The target is the coil containing protein of Mukerjeevirus, with the sequence: MKLMTYLLRLVRSLKKKLMREKPMSEQEVVAEIRDILVIILLCDMEHPNDIIQLKKCLKKIRKRTREKTIRKMLSVWIRLKDPSIAIERMVHLVNT

The starting design is an 85-residue helical minibinder: SEPEEIEEEVEELEEELLEAARRYRAGELSLEAYRNAHFLFILAAWRRKKRAKRLGDEELARRIKRKMMERAVQVGEVIEEVERQ

Modelled complex:
């Protein structure tokens, strides 16, 4: 399975979970974001189209979550043009 | 040399993750702690890969990425194994 396809499946799964009536705990959402970060790190994100696709998915998740920490993490990735800086910022926010 | 140091550090990180796998199989480590150990390995290895690229050592960077991929597959296999119990 192509890593980008798997990444998009994980992102869509998180989005679906955030839409359910029973809310996820902050710890559960952080764990899901940590798994997504693992795949992002494995992808190398060298191709501009992959970065564009990821950002589109992250924007959709951000629209559906009210969790402050999660919105911060997603905004950091969506707004930064340098993937290495965005990764380090997200790692900092995830490690609590 | 710096490339040799980078590779040794990655090998040490691999050993730490393999030890976490042994503890997880033995019931000494929770699933969440094992998933966290995997994340920390991937992050630390990724940082070493970036250093290798900055040095221009593309072969080392490829070897590190290969290790990252192999360990990610292994972690998935270990989790499935333990869940079958």
């Amino acid at each position: 399975m192509k890593l980008m396809t798997y990444l998009l499946r994980l992102v869509r799964s998180l989005k679906k979970k955030l839409m359910r009536e029973k809310p996820m705990s902050e710890q559960e959402v952080v764990a899901e974001i940590r798994d997504i970060l693992v795949i992002i790190l494995l992808c190398d994100m060298e191709h501009p189209n992959d970065i564009i696709q990821l950002k589109k998915c992250l924007k959709k998740i951000r629209k559906r979550t009210r969790e402050k920490t999660i919105r911060k993490m997603l905004s950091v990735w969506i707004r930064l043009k340098d993937p290495s800086i965005a990764i380090e910022r997200m790692v900092h926010l995830v490690n609590t | 040399s710096e490339p040799e140091e980078i590779e040794e550090e990655v090998e040490e990180l691999e050993e730490e993750l393999l030890e976490a796998a042994r503890r997880y199989r033995a019931g000494e480590l929770s699933l969440e702690a094992y998933r966290n150990a995997h994340f920390l390995f991937i992050l630390a290895a990724w940082r070493r890969k970036k250093r290798a690229k900055r040095l221009g050592d593309e072969e080392l960077a490829r070897r590190i990425k290969r290790k990252m991929m192999e360990r990610a597959v292994q972690v998935g296999e270990v989790i499935e194994e333990v869940e079958r119990q």

The site centres on a target helix whose hydrophobic L37, V38, L41 and L42 lie between R34 and D35 at one end and D44, M45 and E46 at the other. A second target helix contributes S84, I87, E88 and V91. Binder helix 2 lays F39, I42, L43 and W46 across this surface, while helix 3 reaches target L3, L42 and D44. All structures and binding effects described here are computed rather than measured.

## Variant 1: M68T

Binder M68, on helix 3, rests against target L42. For the M68T variant, the predicted strength of binding grows, and it becomes the running best. T68 meets target M45 instead, as binder W46 and K49 now do, while salt bridges to target D44 and E46 are lost. The shorter side chain may make room for M45 to settle between the binder helices.

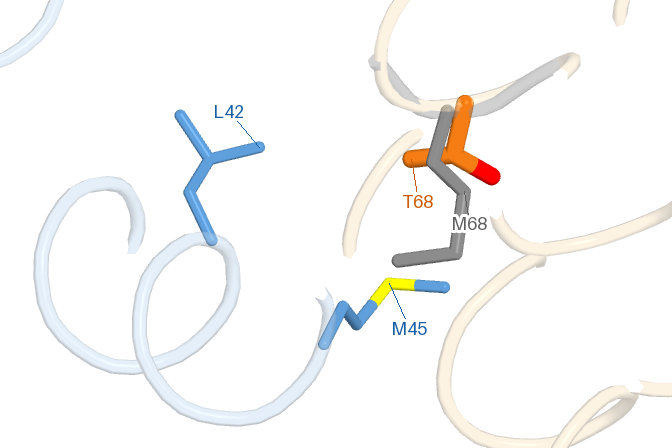
M68T near target L42 and M45, with the old binder overlaid on the new pose, the old side chain gray, the new one orange and target residues blue. Only one of the repeated predictions is pictured each time, with dashes for its possible hydrogen bonds; the text counts only contacts that most of the models share.

## Variant 2: W46Y

Binder W46 touches target L41, M45, S84, I87 and E88 and hydrogen-bonds to D44. Incorporating W46Y is expected to reduce affinity sharply, so tryptophan stays. The variant has no reliably modelled pose. Tyrosine's smaller ring plausibly cannot span the two target helices as the indole does.

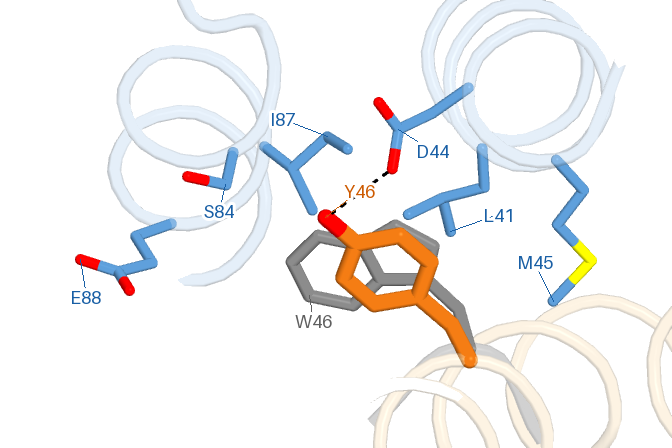
W46Y with target L41, D44, M45, S84, I87 and E88.

## Variant 3: K65R

Binder K65, on helix 3, lies against target M45. Introduced into the binder, K65R gives a lower computed affinity and is dropped. Arginine keeps the M45 contact and adds a salt bridge to target E46, so the contacts do not explain the decline.

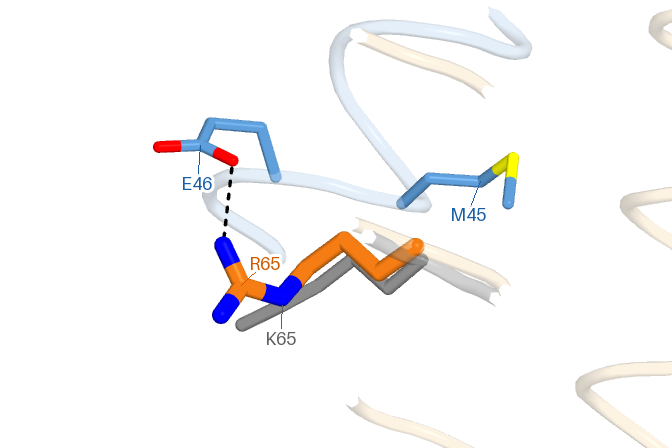
K65R beside target M45 and E46.

## Variant 4: N36L

The replacement N36L alters a helix 2 residue that only grazes target R34. Predicted affinity for the target is much worsened, and N36 is retained. Leucine engages R34 no more closely, and binder W46 and K49 lose target M45, although two salt bridges return. The cost may lie in this distant rearrangement.

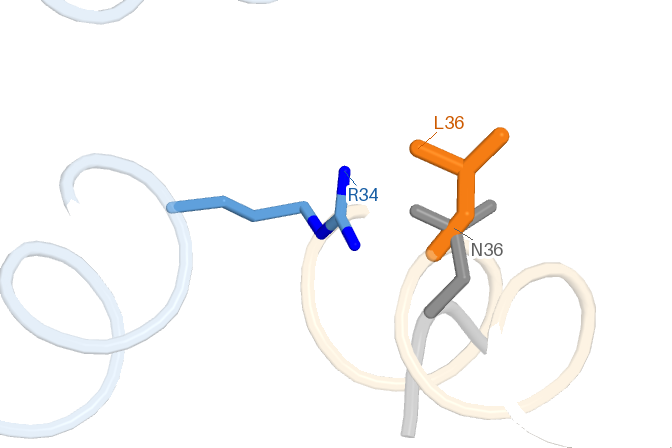
N36L beside target R34.

## Variant 5: K65L

K65L removes the charge from the binder lysine that leans on target M45. For this variant, the modelled strength of binding shrinks, leaving the running best unchanged. Leucine touches target M45 and E46, and binder N36 gains a hydrogen bond to target R34. Since arginine also does worse, charge alone cannot account for the preference for lysine.

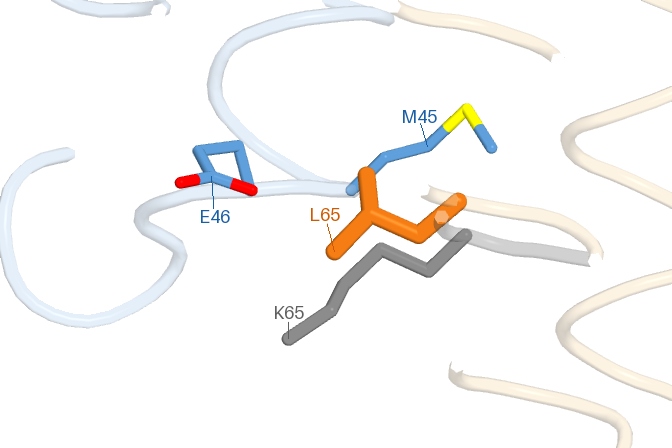
K65L with target M45 and E46.

## Variant 6: L43Y/E77W

Binder L43 sits against target L41 and V91, whereas E77, on helix 3, has no stable partner. Incorporating L43Y/E77W is predicted to reduce affinity greatly, and neither is kept. Y43 adds a hydrogen bond to target E88 and W77 reaches target M1, but binder W46 loses contacts with D44, M45 and S84. The added bulk may displace W46, though the two replacements cannot be judged separately.

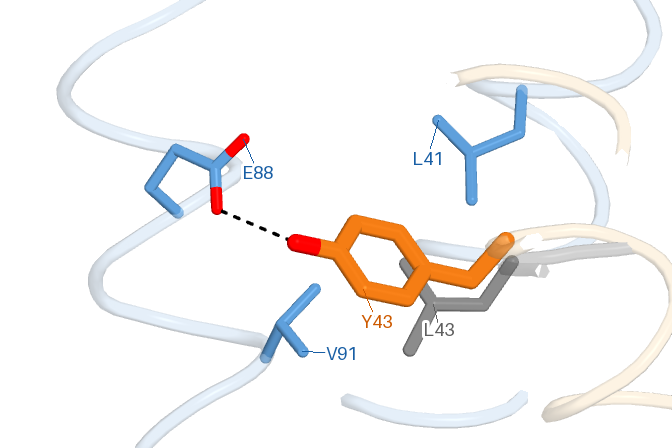
L43Y among target L41, E88 and V91.

## Variant 7: F39I/I42K

Binder F39 covers target R34, L37 and V38, and I42 covers L41 and L42. Introduced together, F39I/I42K give a computed affinity that is severely compromised, and both are discarded. No dependable pose emerges. Losing the aromatic ring and placing a charge against two leucines could each disrupt the hydrophobic core.

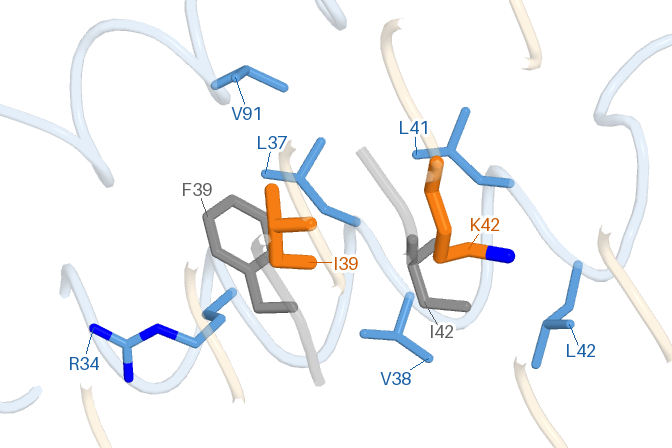
F39I/I42K with target R34, L37, V38, L41, L42 and V91.

## Variant 8: H38F

H38F changes a helix 2 histidine in marginal contact with target V38. Predicted affinity falls steeply, so histidine remains. Phenylalanine packs against target Y6 and V38, yet binder W46 again loses contacts with D44, M45 and S84. Closer packing at the edge appears to shift the binder at the expense of its centre.

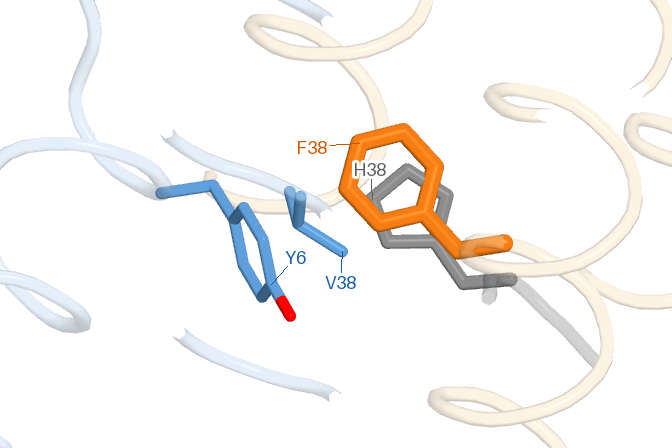
H38F near target Y6 and V38.

## Variant 9: N36D

N36D puts a negative charge where the binder's asparagine brushes target R34. For this variant, the expected strength of binding shrinks greatly, and it is set aside. Aspartate forms a salt bridge with R34, but binder W46 and K49 release target M45, and W46 loses its hydrogen bond to D44. As with leucine here, a changed seating of helix 2 may be responsible.

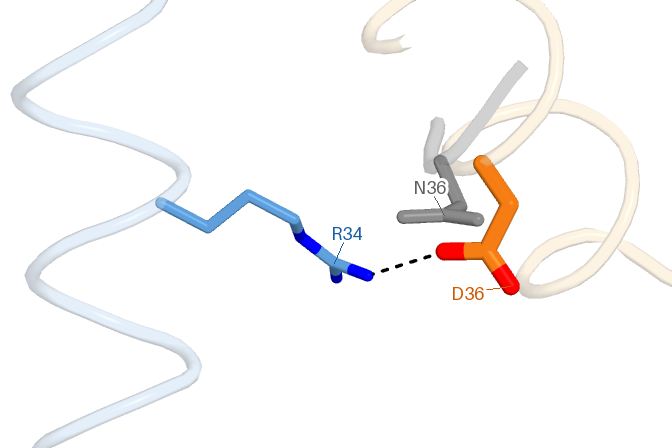
N36D beside target R34.

## Variant 10: E32Q

Binder E32, early in helix 2, forms a salt bridge with target R34. Incorporating E32Q is predicted to reduce affinity, and the running best stands. Glutamine only skims target A31, so it probably gives up the ion pair without supplying anything in exchange.

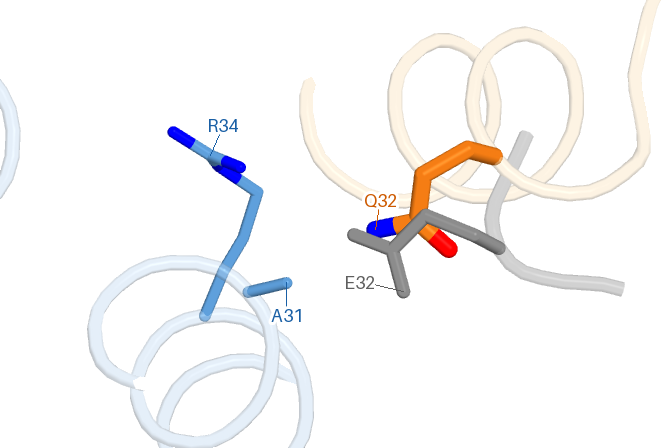
E32Q with target A31 and R34.

## Variant 11: R35K

In the running best, R35 on helix 2 lies near the similarly charged target K17. Introduced into the binder, R35K gives an improved modelled affinity and joins M68T in the running best. Lysine packs against target R34, though its charge is close to both R34 and K17. A slimmer side chain may fit more easily, but the contacts offer no clear explanation.

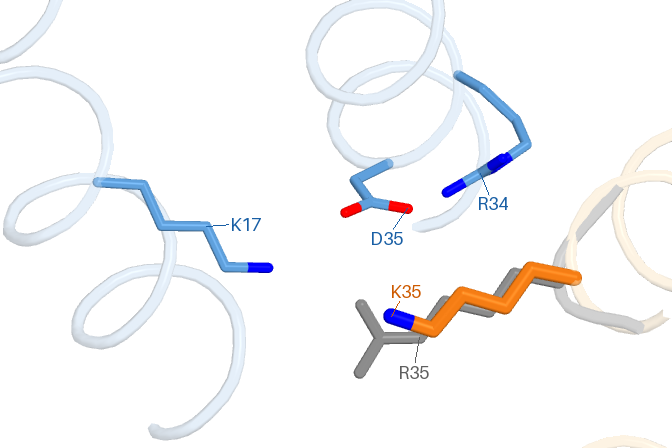
R35K among target K17, R34 and D35.

## Variant 12: V73L

V73L enlarges a helix 3 residue with no persistent target contact. Computed affinity for the target is much worsened, and valine is kept. Leucine reaches target L3 and Y6, while binder F39, I42 and W46 lose target L41, V38 and M45 respectively. The longer side chain may act as a wedge that loosens helix 2.

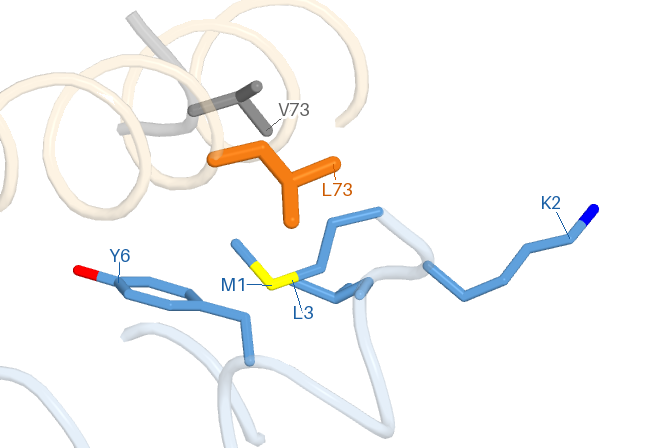
V73L near target M1, K2, L3 and Y6.

## Variant 13: E32Q/W46R

Binder E32 pairs with target R34, and W46 bridges the two target helices. For the E32Q/W46R variant, predicted binding weakens greatly, and neither replacement is carried forward. Q32 hydrogen-bonds to R34. R46 keeps target L41 and M45 and forms a salt bridge with D44, but no longer reaches S84, I87 or E88. E32Q alone cost less in an earlier background, which suggests that losing the indole adds substantially to the damage.

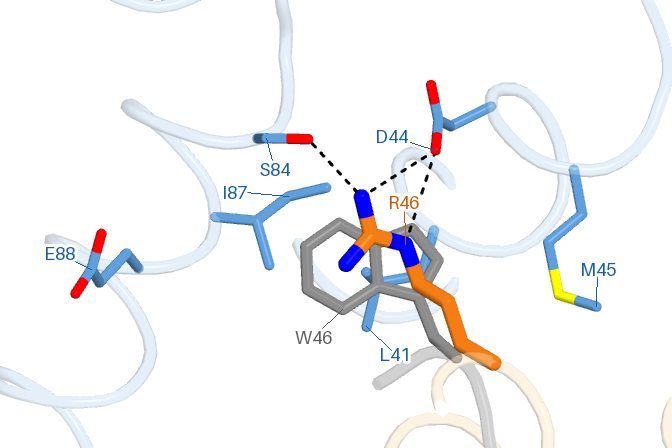
W46R with target L41, D44, M45, S84, I87 and E88.

## Variant 14: E32F/I64L

Binder E32 holds its salt bridge to target R34, while I64, on helix 3, lightly touches target M45. Incorporating E32F/I64L is expected to boost affinity, and both enter the running best. F32 lies across target Q27, V30 and A31, and L64 remains at the fringe of M45. Binder K35 now pairs with target D35, and N36 hydrogen-bonds to R34. These contacts may offset the lost salt bridge, but this variant alone cannot assign the gain to either replacement.

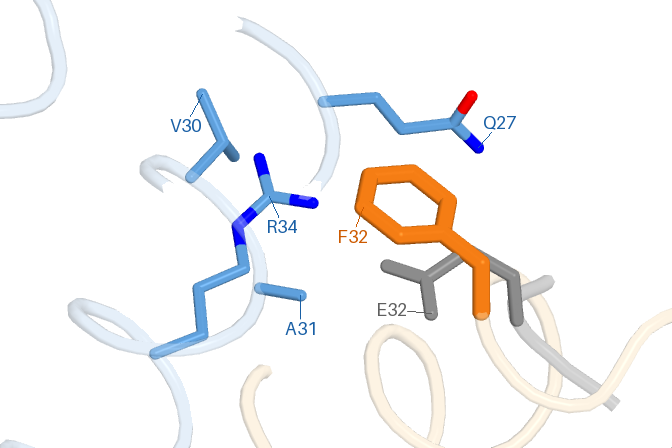
E32F with target Q27, V30, A31 and R34.

## Variant 15: F32Y/F39L

Binder F32 covers target Q27, V30 and A31, and F39 contacts R34, L37, V38 and L41. Introduced into the binder, F32Y/F39L gives a predicted affinity that is badly compromised, so both phenylalanines stay. Y32 leaves its patch to hydrogen-bond with R34, and L39 falls short of L41. Either loss could matter, although the earlier F39I/I42K result is consistent with a need for the ring at position 39.

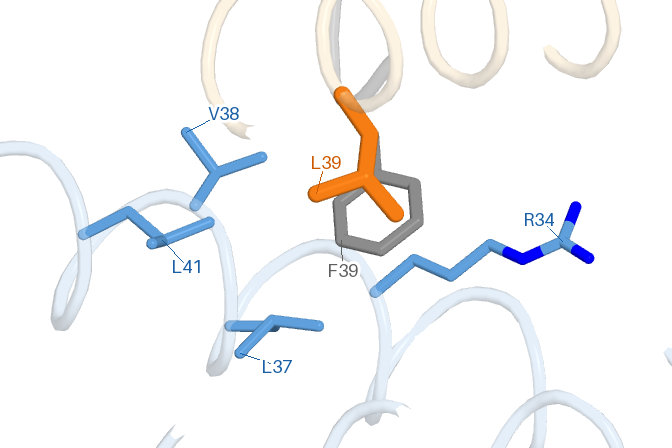
F39L against target R34, L37, V38 and L41.

## Variant 16: F32E

F32E restores glutamate in place of the ring that rests on target Q27, V30 and A31. Modelled affinity is roughly maintained, and the running best keeps F32. Glutamate recovers the salt bridge with target R34, so the two interactions seem about equally useful. Because this variant retains L64, it suggests that I64L contributed to the earlier gain, despite its slight contact.

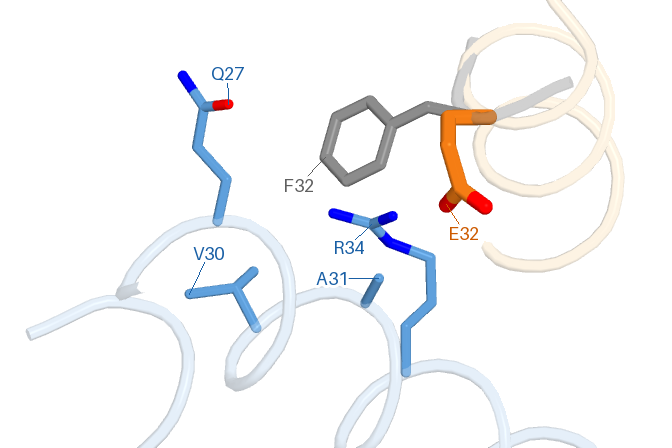
F32E with target Q27, V30, A31 and R34.

## Variant 17: L64M

Binder L64 makes only glancing contact with target M45. For the L64M variant, the predicted strength of binding persists at about the same level, and leucine is retained. Methionine touches M45 just as lightly. Both residues lack isoleucine's β-branch and generally suit helices better, which may matter more here than direct contact.

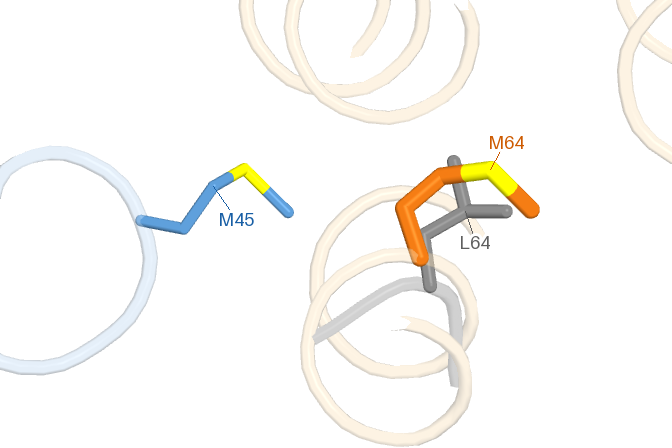
L64M beside target M45.

## The final design and the target's preferences

The best design overall carries R35K/E32F/I64L/M68T: SEPEEIEEEVEELEEELLEAARRYRAGELSLFAYKNAHFLFILAAWRRKKRAKRLGDEELARRLKRKTMERAVQVGEVIEEVERQ

It is predicted to bind far better than the starting design, and its interface is modelled with confidence.

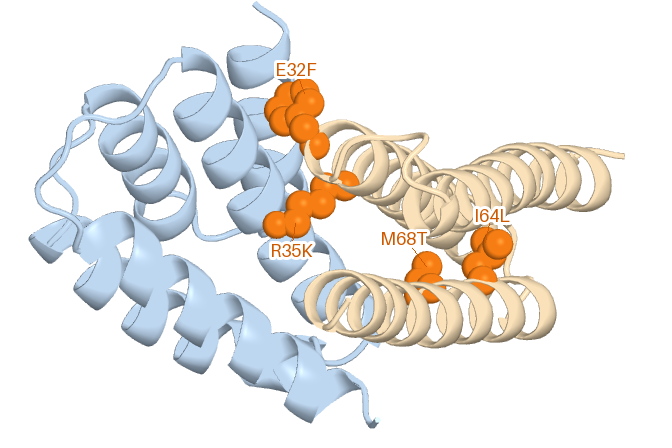
The final complex, with the target pale blue, the binder pale orange and side chains that differ from the start as orange spheres.

The predictions favor a hydrophobic core on binder helix 2, with F39, I42 and L43 covering target L37, V38, L41, L42 and V91, and a tryptophan at 46 spanning both target helices. Beside it, a small threonine at 68 accompanies the packing of W46 and K49 against target M45. At the rim, lysine is preferred to arginine at binder positions 35 and 65, and asparagine to leucine or aspartate at 36. Position 32 accepts either a phenylalanine that packs or a glutamate that pairs with target R34, and position 64 accepts leucine or methionine.

The predictions disfavor tyrosine or arginine at 46 and extra bulk at 38 or 73. On the evidence of paired replacements only, they also disfavor a smaller residue at 39, a charge at 42, and large aromatics at 43 and 77. Above all, they favor preserving the seating of W46, since every variant that loses its contact with target M45 has much weaker predicted binding, whatever salt bridges or peripheral packing it gains.